# Designing a nanobody against a response regulator receiver domain

A binder at this site has to deal with two kinds of chemistry side by side: a helical face rich in alanine and valine, and loops in which an arginine lies among aspartates. The problem is to cover the nonpolar surface without leaving the neighboring charges short of partners. The target is a response regulator receiver domain-containing protein from Actinomycetes, and the binder is a nanobody (VHH). All structures and binding outcomes described here are computational predictions, not measurements.

Target sequence: MRVLIVEDEPYLAEAIRHGLRLEAIAADIAGDGDTALELLGVNAYDIAVLDRDIPGPSGDAVAAHIVASGSGLPILMLTAADRLDDKATGSTTRRPDSSSALMTI

Starting nanobody: QVQLQESGGGLVQAGGSLRLSCVASGRPLSDLTNVWFRQAPGKERKFVAAIDSRGISYAESVKGRFTISRDNAKNTVHLQMNSLKPEDTAVYYCHSYDIRANEPYWGKGTQVTVSS

Here is the predicted structure of the unmutated complex.
């Protein structure tokens, strides 16, 4: 099983990869949308984990590319809004979309 | 149910300009990720430009020459293509994606041909 992590914050990206490694899951990290698209073109992945707010093509645009490819690669979206809700004194909770492991065309 | 229709393609000399339009019905494009793709004969479909609430992005091969924009009042996405090259010859597809619903929508494509 091989995971693509698309996250521009290197500490978070490495924390996700470390968590997957504890479960014997290999992962590659793309720090921007351009690198994500490159890696998708040369490697086969079983899941993509995308932050929406990344340099270059956004996580949403990378997701659109994955869906357009017809590969059936499942996508988990990380939400940036959850990281700042405590500072905004609001209670807005948005989990990564895990409701559909199959994101197909 | 979103319907997308491209227009504005055609034949143009190298160095010329074209403006592509993609008109949507059914939903506001401002709620979606809007992408232009292109596909040259015998080649894979390639990303050109995207616009959504998070910003605008371009493929490296078109930066500085192409401009994506959106007119929310007309529910239309545009691709202004300047300084066209023969390498830009392709069918251009409008794509709109609702990431929350995982719902992709496609236009039928419009041909752009750049002659030397």
């Amino acid at each position: 099983m091989r995971v693509l992590i698309v996250e521009d914050e290197p500490y978070l990206a490495e924390a996700i990869r470390h968590g997957l490694r504890l479960e014997a899951i290999a992962a590659d990290i793309a720090g921007d949308g351009d690198t994500a698209l490159e890696l998708l073109g040369v490697n086969a992945y079983d899941i993509a984990v995308l932050d929406r707010d990344i340099p270059g093509p956004s996580g949403d645009a990378v997701a659109a590319h994955i869906v357009a490819s017809g590969s059936g690669l499942p996508i988990l979206m990380l939400t940036a809004a959850d990281r700042l809700d405590d500072k905004a004194t609001g209670s807005t909770t948005r989990r990564p979309d895990s409701s559909s492991a199959l994101m197909t065309i | 149910q979103v319907q997308l229709q491209e227009s504005g393609g055609g034949l143009v000399q190298a160095g010329g300009s074209l403006r592509l339009s993609c008109v949507a019905s059914g939903r506001p494009l401002s709620d979606l990720t809007n992408v232009w793709f292109r596909q040259a004969p015998g080649k894979e479909r390639k990303f050109v430009a995207a616009i959504d609430s998070r910003g605008i992005s371009y493929a490296e091969s078109v930066k500085g020459r192409f401009t994506i924009s959106r007119d929310n009042a007309k529910n239309t996405v545009h691709l202004q293509m300047n300084s066209l090259k023969p390498e830009d010859t392709a069918v251009y597809y409008c794509h709109s994606y609702d990431i929350r619903a995982n719902e992709p929508y496609w236009g039928k494509g419009t041909q752009v041909t750049v002659s030397s």

Residues are numbered sequentially along each chain, not by an antibody scheme. Every replacement is in the nanobody, and each design is made from, and compared with, the best design so far.

## CDR3 and CDR2 around the target's Asp60

The first design carries Ile99Gln in CDR3, where the isoleucine rests against the target's Asp60, Ala63 and Met77. Predicted binding is weaker, and the complex has no reliable placement. A polar amide is probably a poor partner for the methionine and alanine.

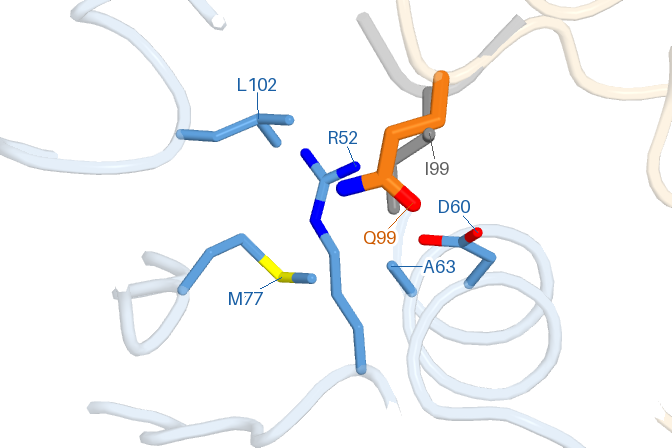
Ile99Gln near target Asp60, Ala63 and Met77, with the old side chain in gray, the new one in orange and target residues in blue. Only one of the repeated predictions is pictured each time, with dashes for its possible hydrogen bonds; only those that persist from model to model count as bonds in the text.

The next design combines Val35Glu, Arg54Tyr, Ile99Tyr and Pro104Leu. Val35 grazes target Ala64, Arg54 lies against target Arg52 and forms a salt bridge with target Asp53, Ile99 has the contacts just described, and Pro104 touches target Val67. The modelled interface deteriorates. With the binding geometry uncertain, no single replacement can be blamed.

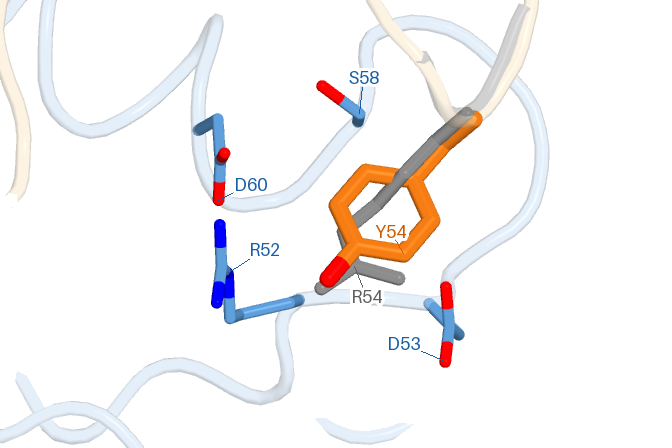
Arg54Tyr beside target Arg52, Asp53, Ser58 and Asp60.

Arg54Tyr is then made alone. This CDR2 arginine pairs with target Asp53 but also sits close to the like charge of target Arg52. The design is predicted to bind more tightly and becomes the best so far. Tyrosine lies against target Arg52, Asp53, Ser58 and Asp60. It gives up the salt bridge, but its broad, neutral ring likely compensates by covering more of the loop without repelling the arginine.

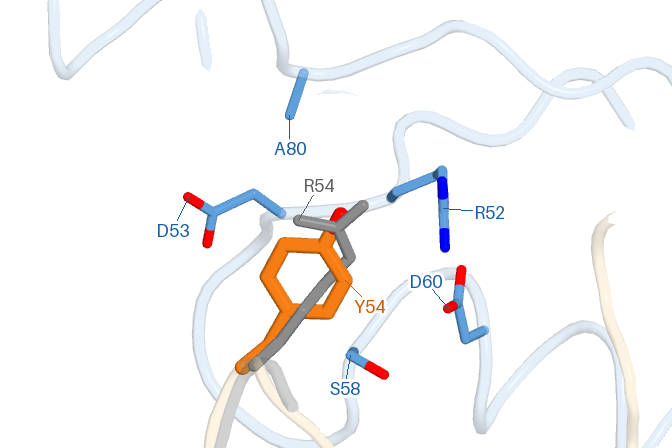
Arg54Tyr among target Arg52, Asp53, Ser58 and Asp60.

His95Phe, Tyr97Gly, Ile99Leu and Asn102Val together rework CDR3. His95 and Asn102 only brush target Ala64 and Val67, respectively. Tyr97 covers target Ala63, Ala64 and Val67, and Ile99 meets target Asp60 and Met77. Predicted binding is much weaker, with no dependable model of the complex. Removing the tyrosine ring from the helix is a plausible cause, though it is not tested in isolation.

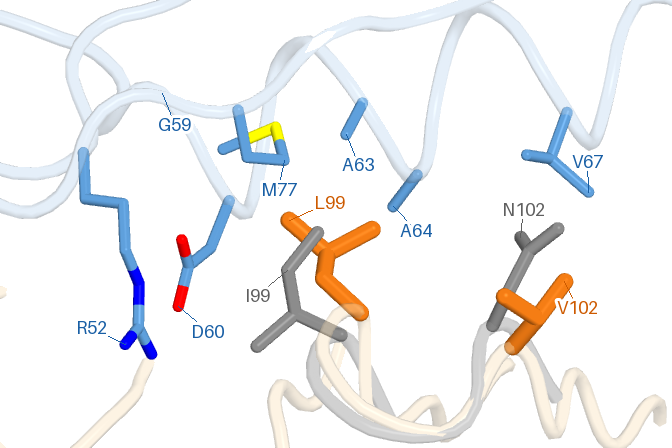
Ile99Leu and Asn102Val near target Asp60, Ala63, Val67 and Met77.

Tyr54Asn puts a short amide in place of the ring that spans target Arg52, Asp53, Ser58 and Asp60. The modelled interface deteriorates sharply, and the nanobody's position becomes uncertain. Asparagine is also polar and neutral, so these properties alone seem insufficient without the ring's reach.

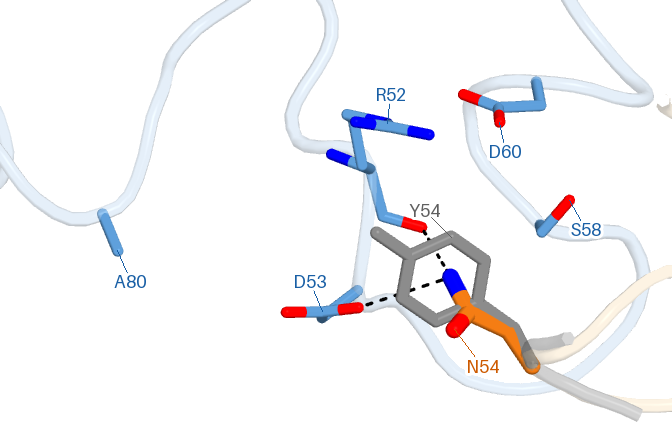
Tyr54Asn near target Arg52, Asp53, Ser58 and Asp60.

## The helical face and the nearby proline

Pro104Gln changes the CDR3 residue that leans on target Val67. It is predicted to improve binding greatly and is carried forward alongside Tyr54. Glutamine keeps the contact and adds a hydrogen bond to the backbone of that valine, while the nanobody's His95 settles against target Ala64 and Ala68. The gain may come from both the amide, a hydrogen-bond donor that proline lacks, and a better seating of the loop on the helix.

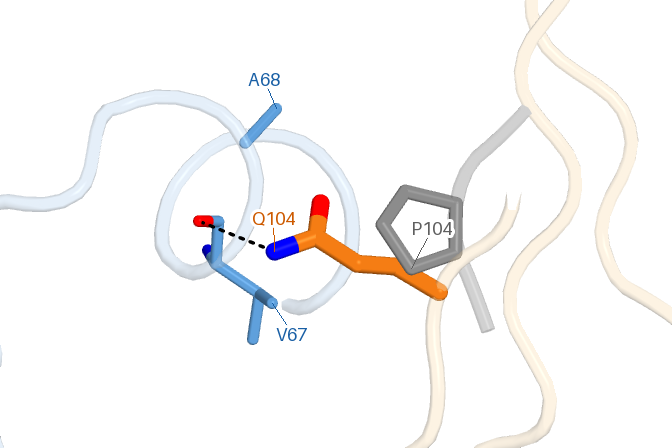
Pro104Gln beside target Val67 and Ala68.

Ile99Lys introduces a positive charge where isoleucine now touches target Asp60, Met77 and Met103. This design is predicted to bind far more weakly, and it yields no trustworthy pose. Although lysine could pair with the aspartate, its charge probably suits the methionines poorly.

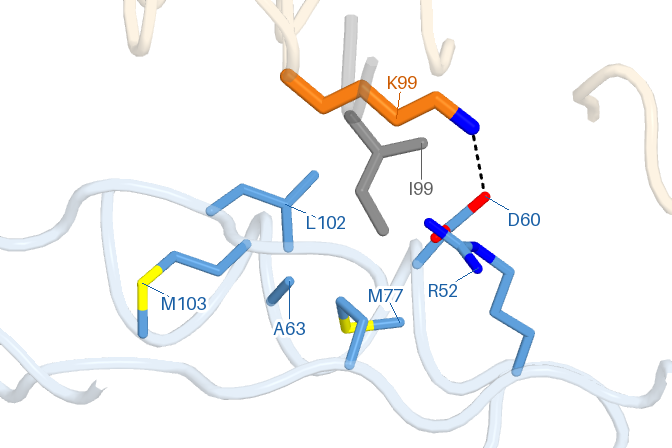
Ile99Lys near target Arg52, Asp60, Met77 and Met103.

In the Tyr97Asp design, a carboxylate replaces the ring lying over target Ala63, Ala64 and Val67. Predicted binding is much weaker, and the placement is unresolved. Aspartate would cover less of this nonpolar patch, and it would shed water there without finding an opposite charge.

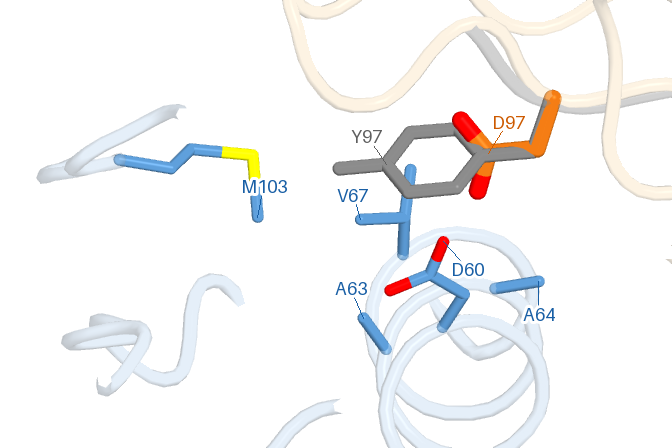
Tyr97Asp near target Asp60, Ala63, Ala64 and Val67.

Ser57Met lengthens the CDR2 side chain that touches target Pro57. The modelled interface deteriorates markedly. No reliable contacts are available to explain this, but there may be little room for a long side chain beside the proline.

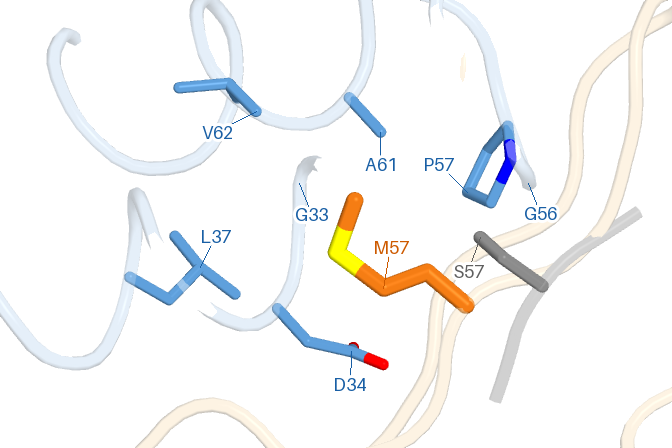
Ser57Met near target Leu37, Gly56 and Pro57.

## The charged loops and their nonpolar border

Thr33Val, Ala50Pro, Ile99Val and Arg100Glu arrive in one design. Thr33 in CDR1 touches target Asp60 and Ala61, and Ala50 in CDR2 just reaches that same alanine. Ile99 meets target Asp60, Met77 and Met103, while Arg100 has no lasting partner. The modelled interface improves, and all four join the best design so far.

Val33 extends its contacts to target Ala64, Pro50 sits against target Ala61, and Val99 retains target Asp60 and Met77. Glu100 forms a salt bridge with target Arg52. Elsewhere in the nanobody, Phe47 gains contact with target His65, and Tyr54 loses a hydrogen bond to target Arg52. Better nonpolar coverage and a complementary charge could both contribute, but their shares cannot be separated.

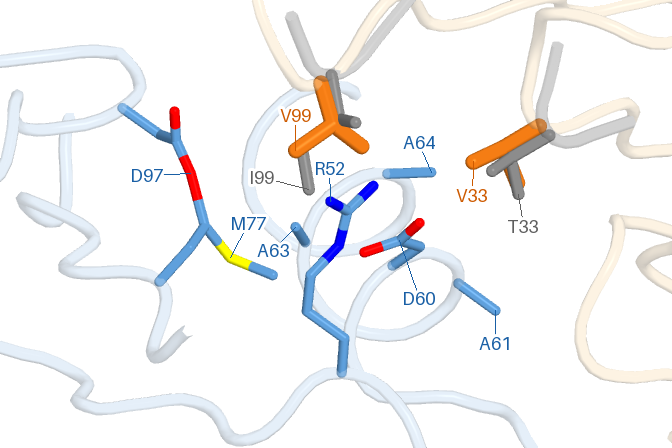
Ile99Val and Thr33Val near target Asp60, Ala61, Ala64 and Met77.

Another design combines Tyr54Arg, Gly55Lys, Val99Ile and Glu100Tyr. Tyr54 spans the target's charged loop and Asp60, Gly55 makes no steady contact, Val99 touches target Asp60 and Met77, and Glu100 pairs with target Arg52. Together they are predicted to impair binding severely.

Yet many new contacts appear. Arg54 forms salt bridges with target Asp53 and Asp60, Lys55 hydrogen-bonds to the backbone of target Ile54 and Gly56, Ile99 keeps the valine's partners, and Tyr100 hydrogen-bonds to target Arg52. That arginine, however, loses its salt bridge and again has a positive neighbor in the nanobody's Arg54, which may outweigh the additions.

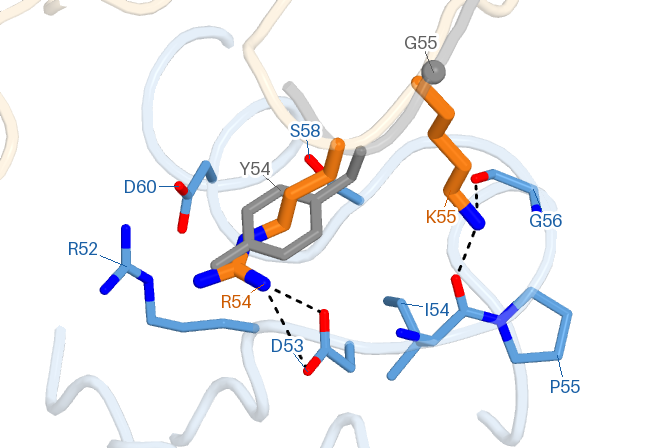
Tyr54Arg and Gly55Lys near target Arg52, Asp53, Ile54, Gly56 and Asp60.

Tyr54Asn is next joined by Ser57Tyr, Tyr97His and Asn102Tyr. The original residues touch, in order, the target's charged loop, its Pro57, its alanine-rich helix and its Ser98. The design is predicted to bind much more weakly, without a credible binding geometry. Tyr54Asn already carries a large predicted penalty alone, so this says little about the other replacements.

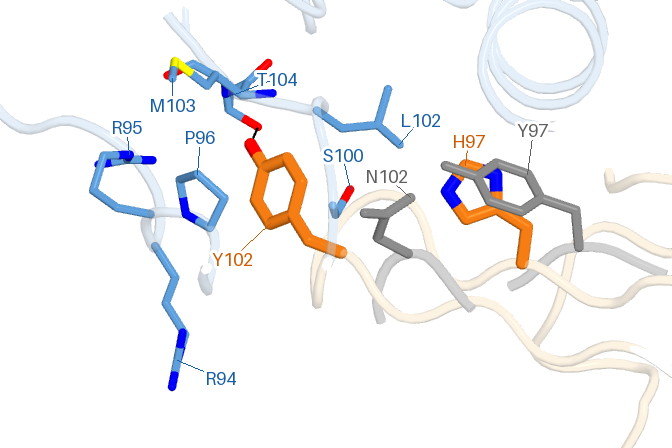
Asn102Tyr and Tyr97His with target Arg94, Arg95, Pro96 and Leu102.

Asp52Glu, Tyr54Leu, Tyr97Met and Glu100Tyr form the following design. The nanobody's Asp52 hydrogen-bonds to target Ser58 while lying near the like charge of target Asp60. Tyr54 and Tyr97 cover the loop and helix, and Glu100 pairs with target Arg52. The modelled interface deteriorates greatly, leaving the pose in doubt. Losing both rings and the salt bridge could account for it, although no one change is isolated.

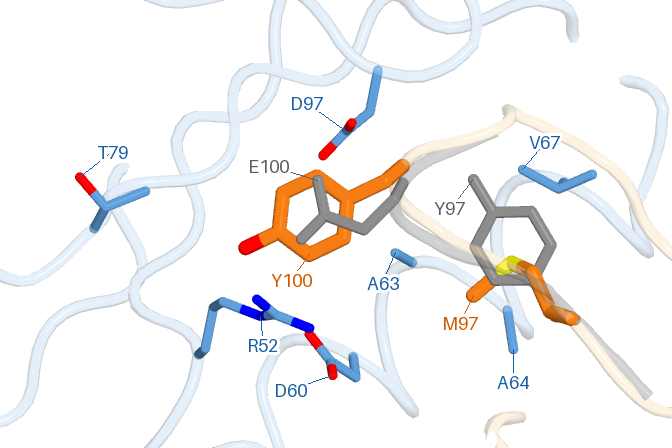
Tyr97Met and Glu100Tyr near target Arg52, Ala63, Ala64 and Val67.

Val99Lys alters the residue touching target Asp60 and Met77, this time with Glu100 next door. Predicted binding is weaker. Lysine does form a salt bridge with target Asp60, but it leaves Met77 and comes close to the positive charge of target Arg52, whose bridge to the nanobody's Glu100 disappears. The new ion pair apparently does not repay these costs.

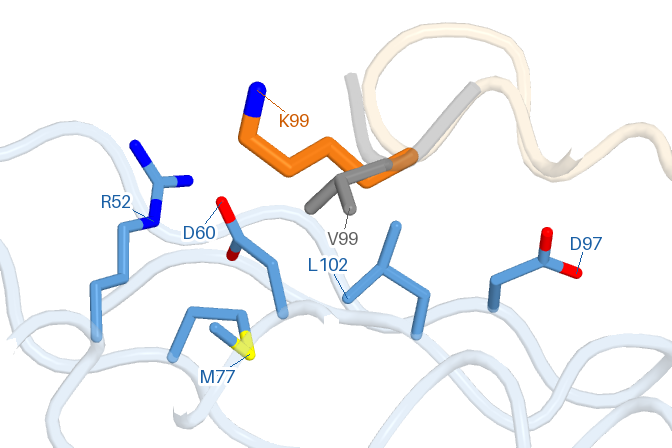
Val99Lys near target Arg52, Asp60 and Met77.

## CDR2 along the target's loop

Tyr54Asn returns as a single replacement, with the tyrosine still lying across target Arg52, Asp53, Ser58 and Asp60. It is predicted to impair binding heavily. Asparagine retains only target Ser58, and the nanobody's Phe47 loses contact with target Pro57. This suggests that the ring both covers the loop and helps hold neighboring contacts in place.

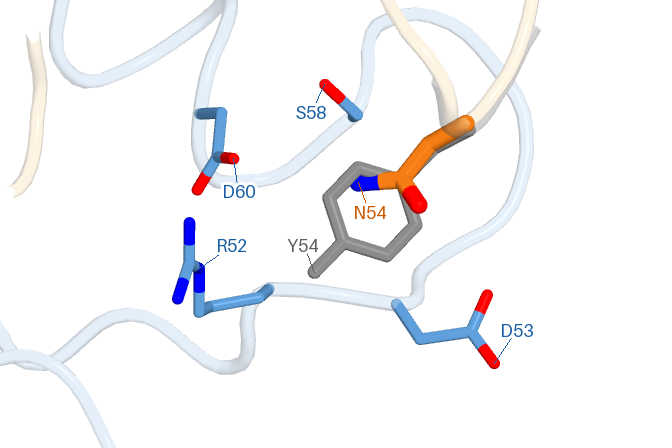
Tyr54Asn beside target Arg52, Asp53, Ser58 and Asp60.

Ser57Lys places a long, charged side chain where serine touches target Pro57. Predicted binding is far weaker, even though lysine keeps the proline contact and reaches target Asp34 to form a salt bridge. The contacts do not explain the result. Since methionine also fares poorly here, size may be the common difficulty.

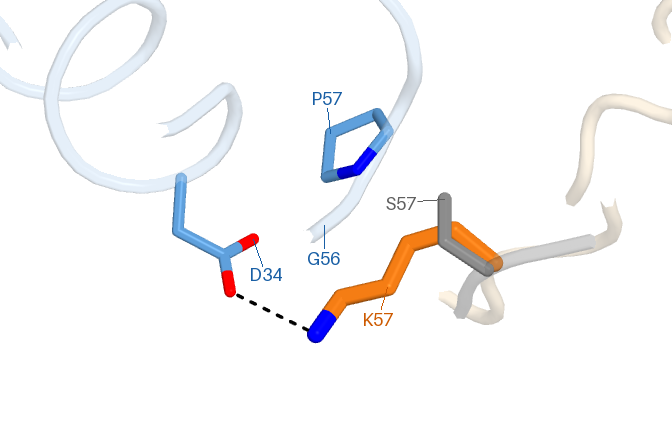
Ser57Lys near target Asp34, Gly56 and Pro57.

Tyr54Ile exchanges the ring over the target's charged loop for a branched aliphatic group. The design is predicted to bind more weakly, though the drop is smaller than with asparagine. Isoleucine keeps target Arg52 and Ser58 but loses Asp53 and Asp60. Nonpolar bulk thus appears to supply only part of what tyrosine offers.

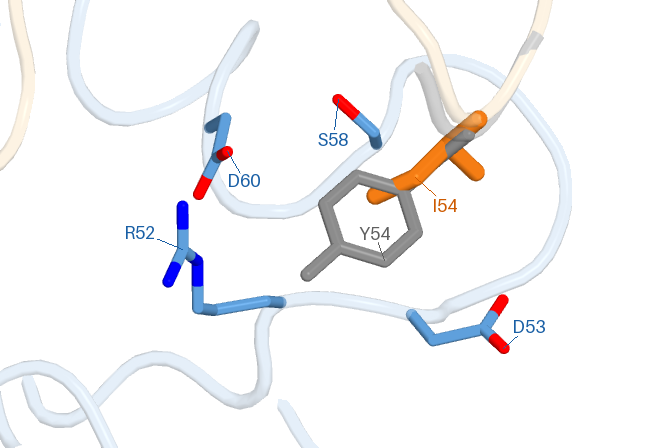
Tyr54Ile beside target Arg52, Asp53, Ser58 and Asp60.

## The whole interface

The best design overall carries Thr33Val, Ala50Pro, Arg54Tyr, Ile99Val, Arg100Glu and Pro104Gln. Its predicted binding is much stronger than that of the starting nanobody, and its interface is modelled with confidence.

Final nanobody: QVQLQESGGGLVQAGGSLRLSCVASGRPLSDLVNVWFRQAPGKERKFVAPIDSYGISYAESVKGRFTISRDNAKNTVHLQMNSLKPEDTAVYYCHSYDVEANEQYWGKGTQVTVSS

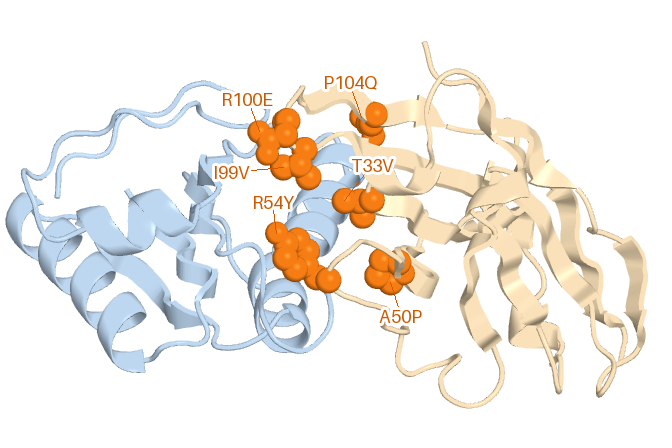
The final complex, with the target in pale blue, the nanobody in pale orange and side chains that differ from the start as orange spheres.

On the target's helix, the predictions favor broad, largely nonpolar coverage. The nanobody's Tyr97 lies over target Ala63, Ala64 and Val67, while its framework residues Phe37 and Trp106 meet target Ala68 and Phe47 meets target Leu37, Pro57 and His65. Glutamine is preferred to proline at nanobody position 104, beside target Val67, although its backbone hydrogen bond is not evident in the final model. Position 99 suits a branched nonpolar residue, valine or isoleucine, against target Met77.

At the charged loop, the predictions favor a large, neutral ring at nanobody position 54 and a small residue at position 57, with the nanobody's Asp52 hydrogen-bonding to target Ser58. Glu100 supplies a counter-charge for target Arg52, though it is supported only as part of a group with Val33, Pro50 and Val99.

The predictions argue against positive charge near target Arg52, glutamine or lysine at nanobody position 99, aspartate at 97, long side chains at 57 and smaller ones at 54. In these models, an added salt bridge is no guarantee of tighter binding, especially when it comes at the expense of surface coverage or an existing ion pair.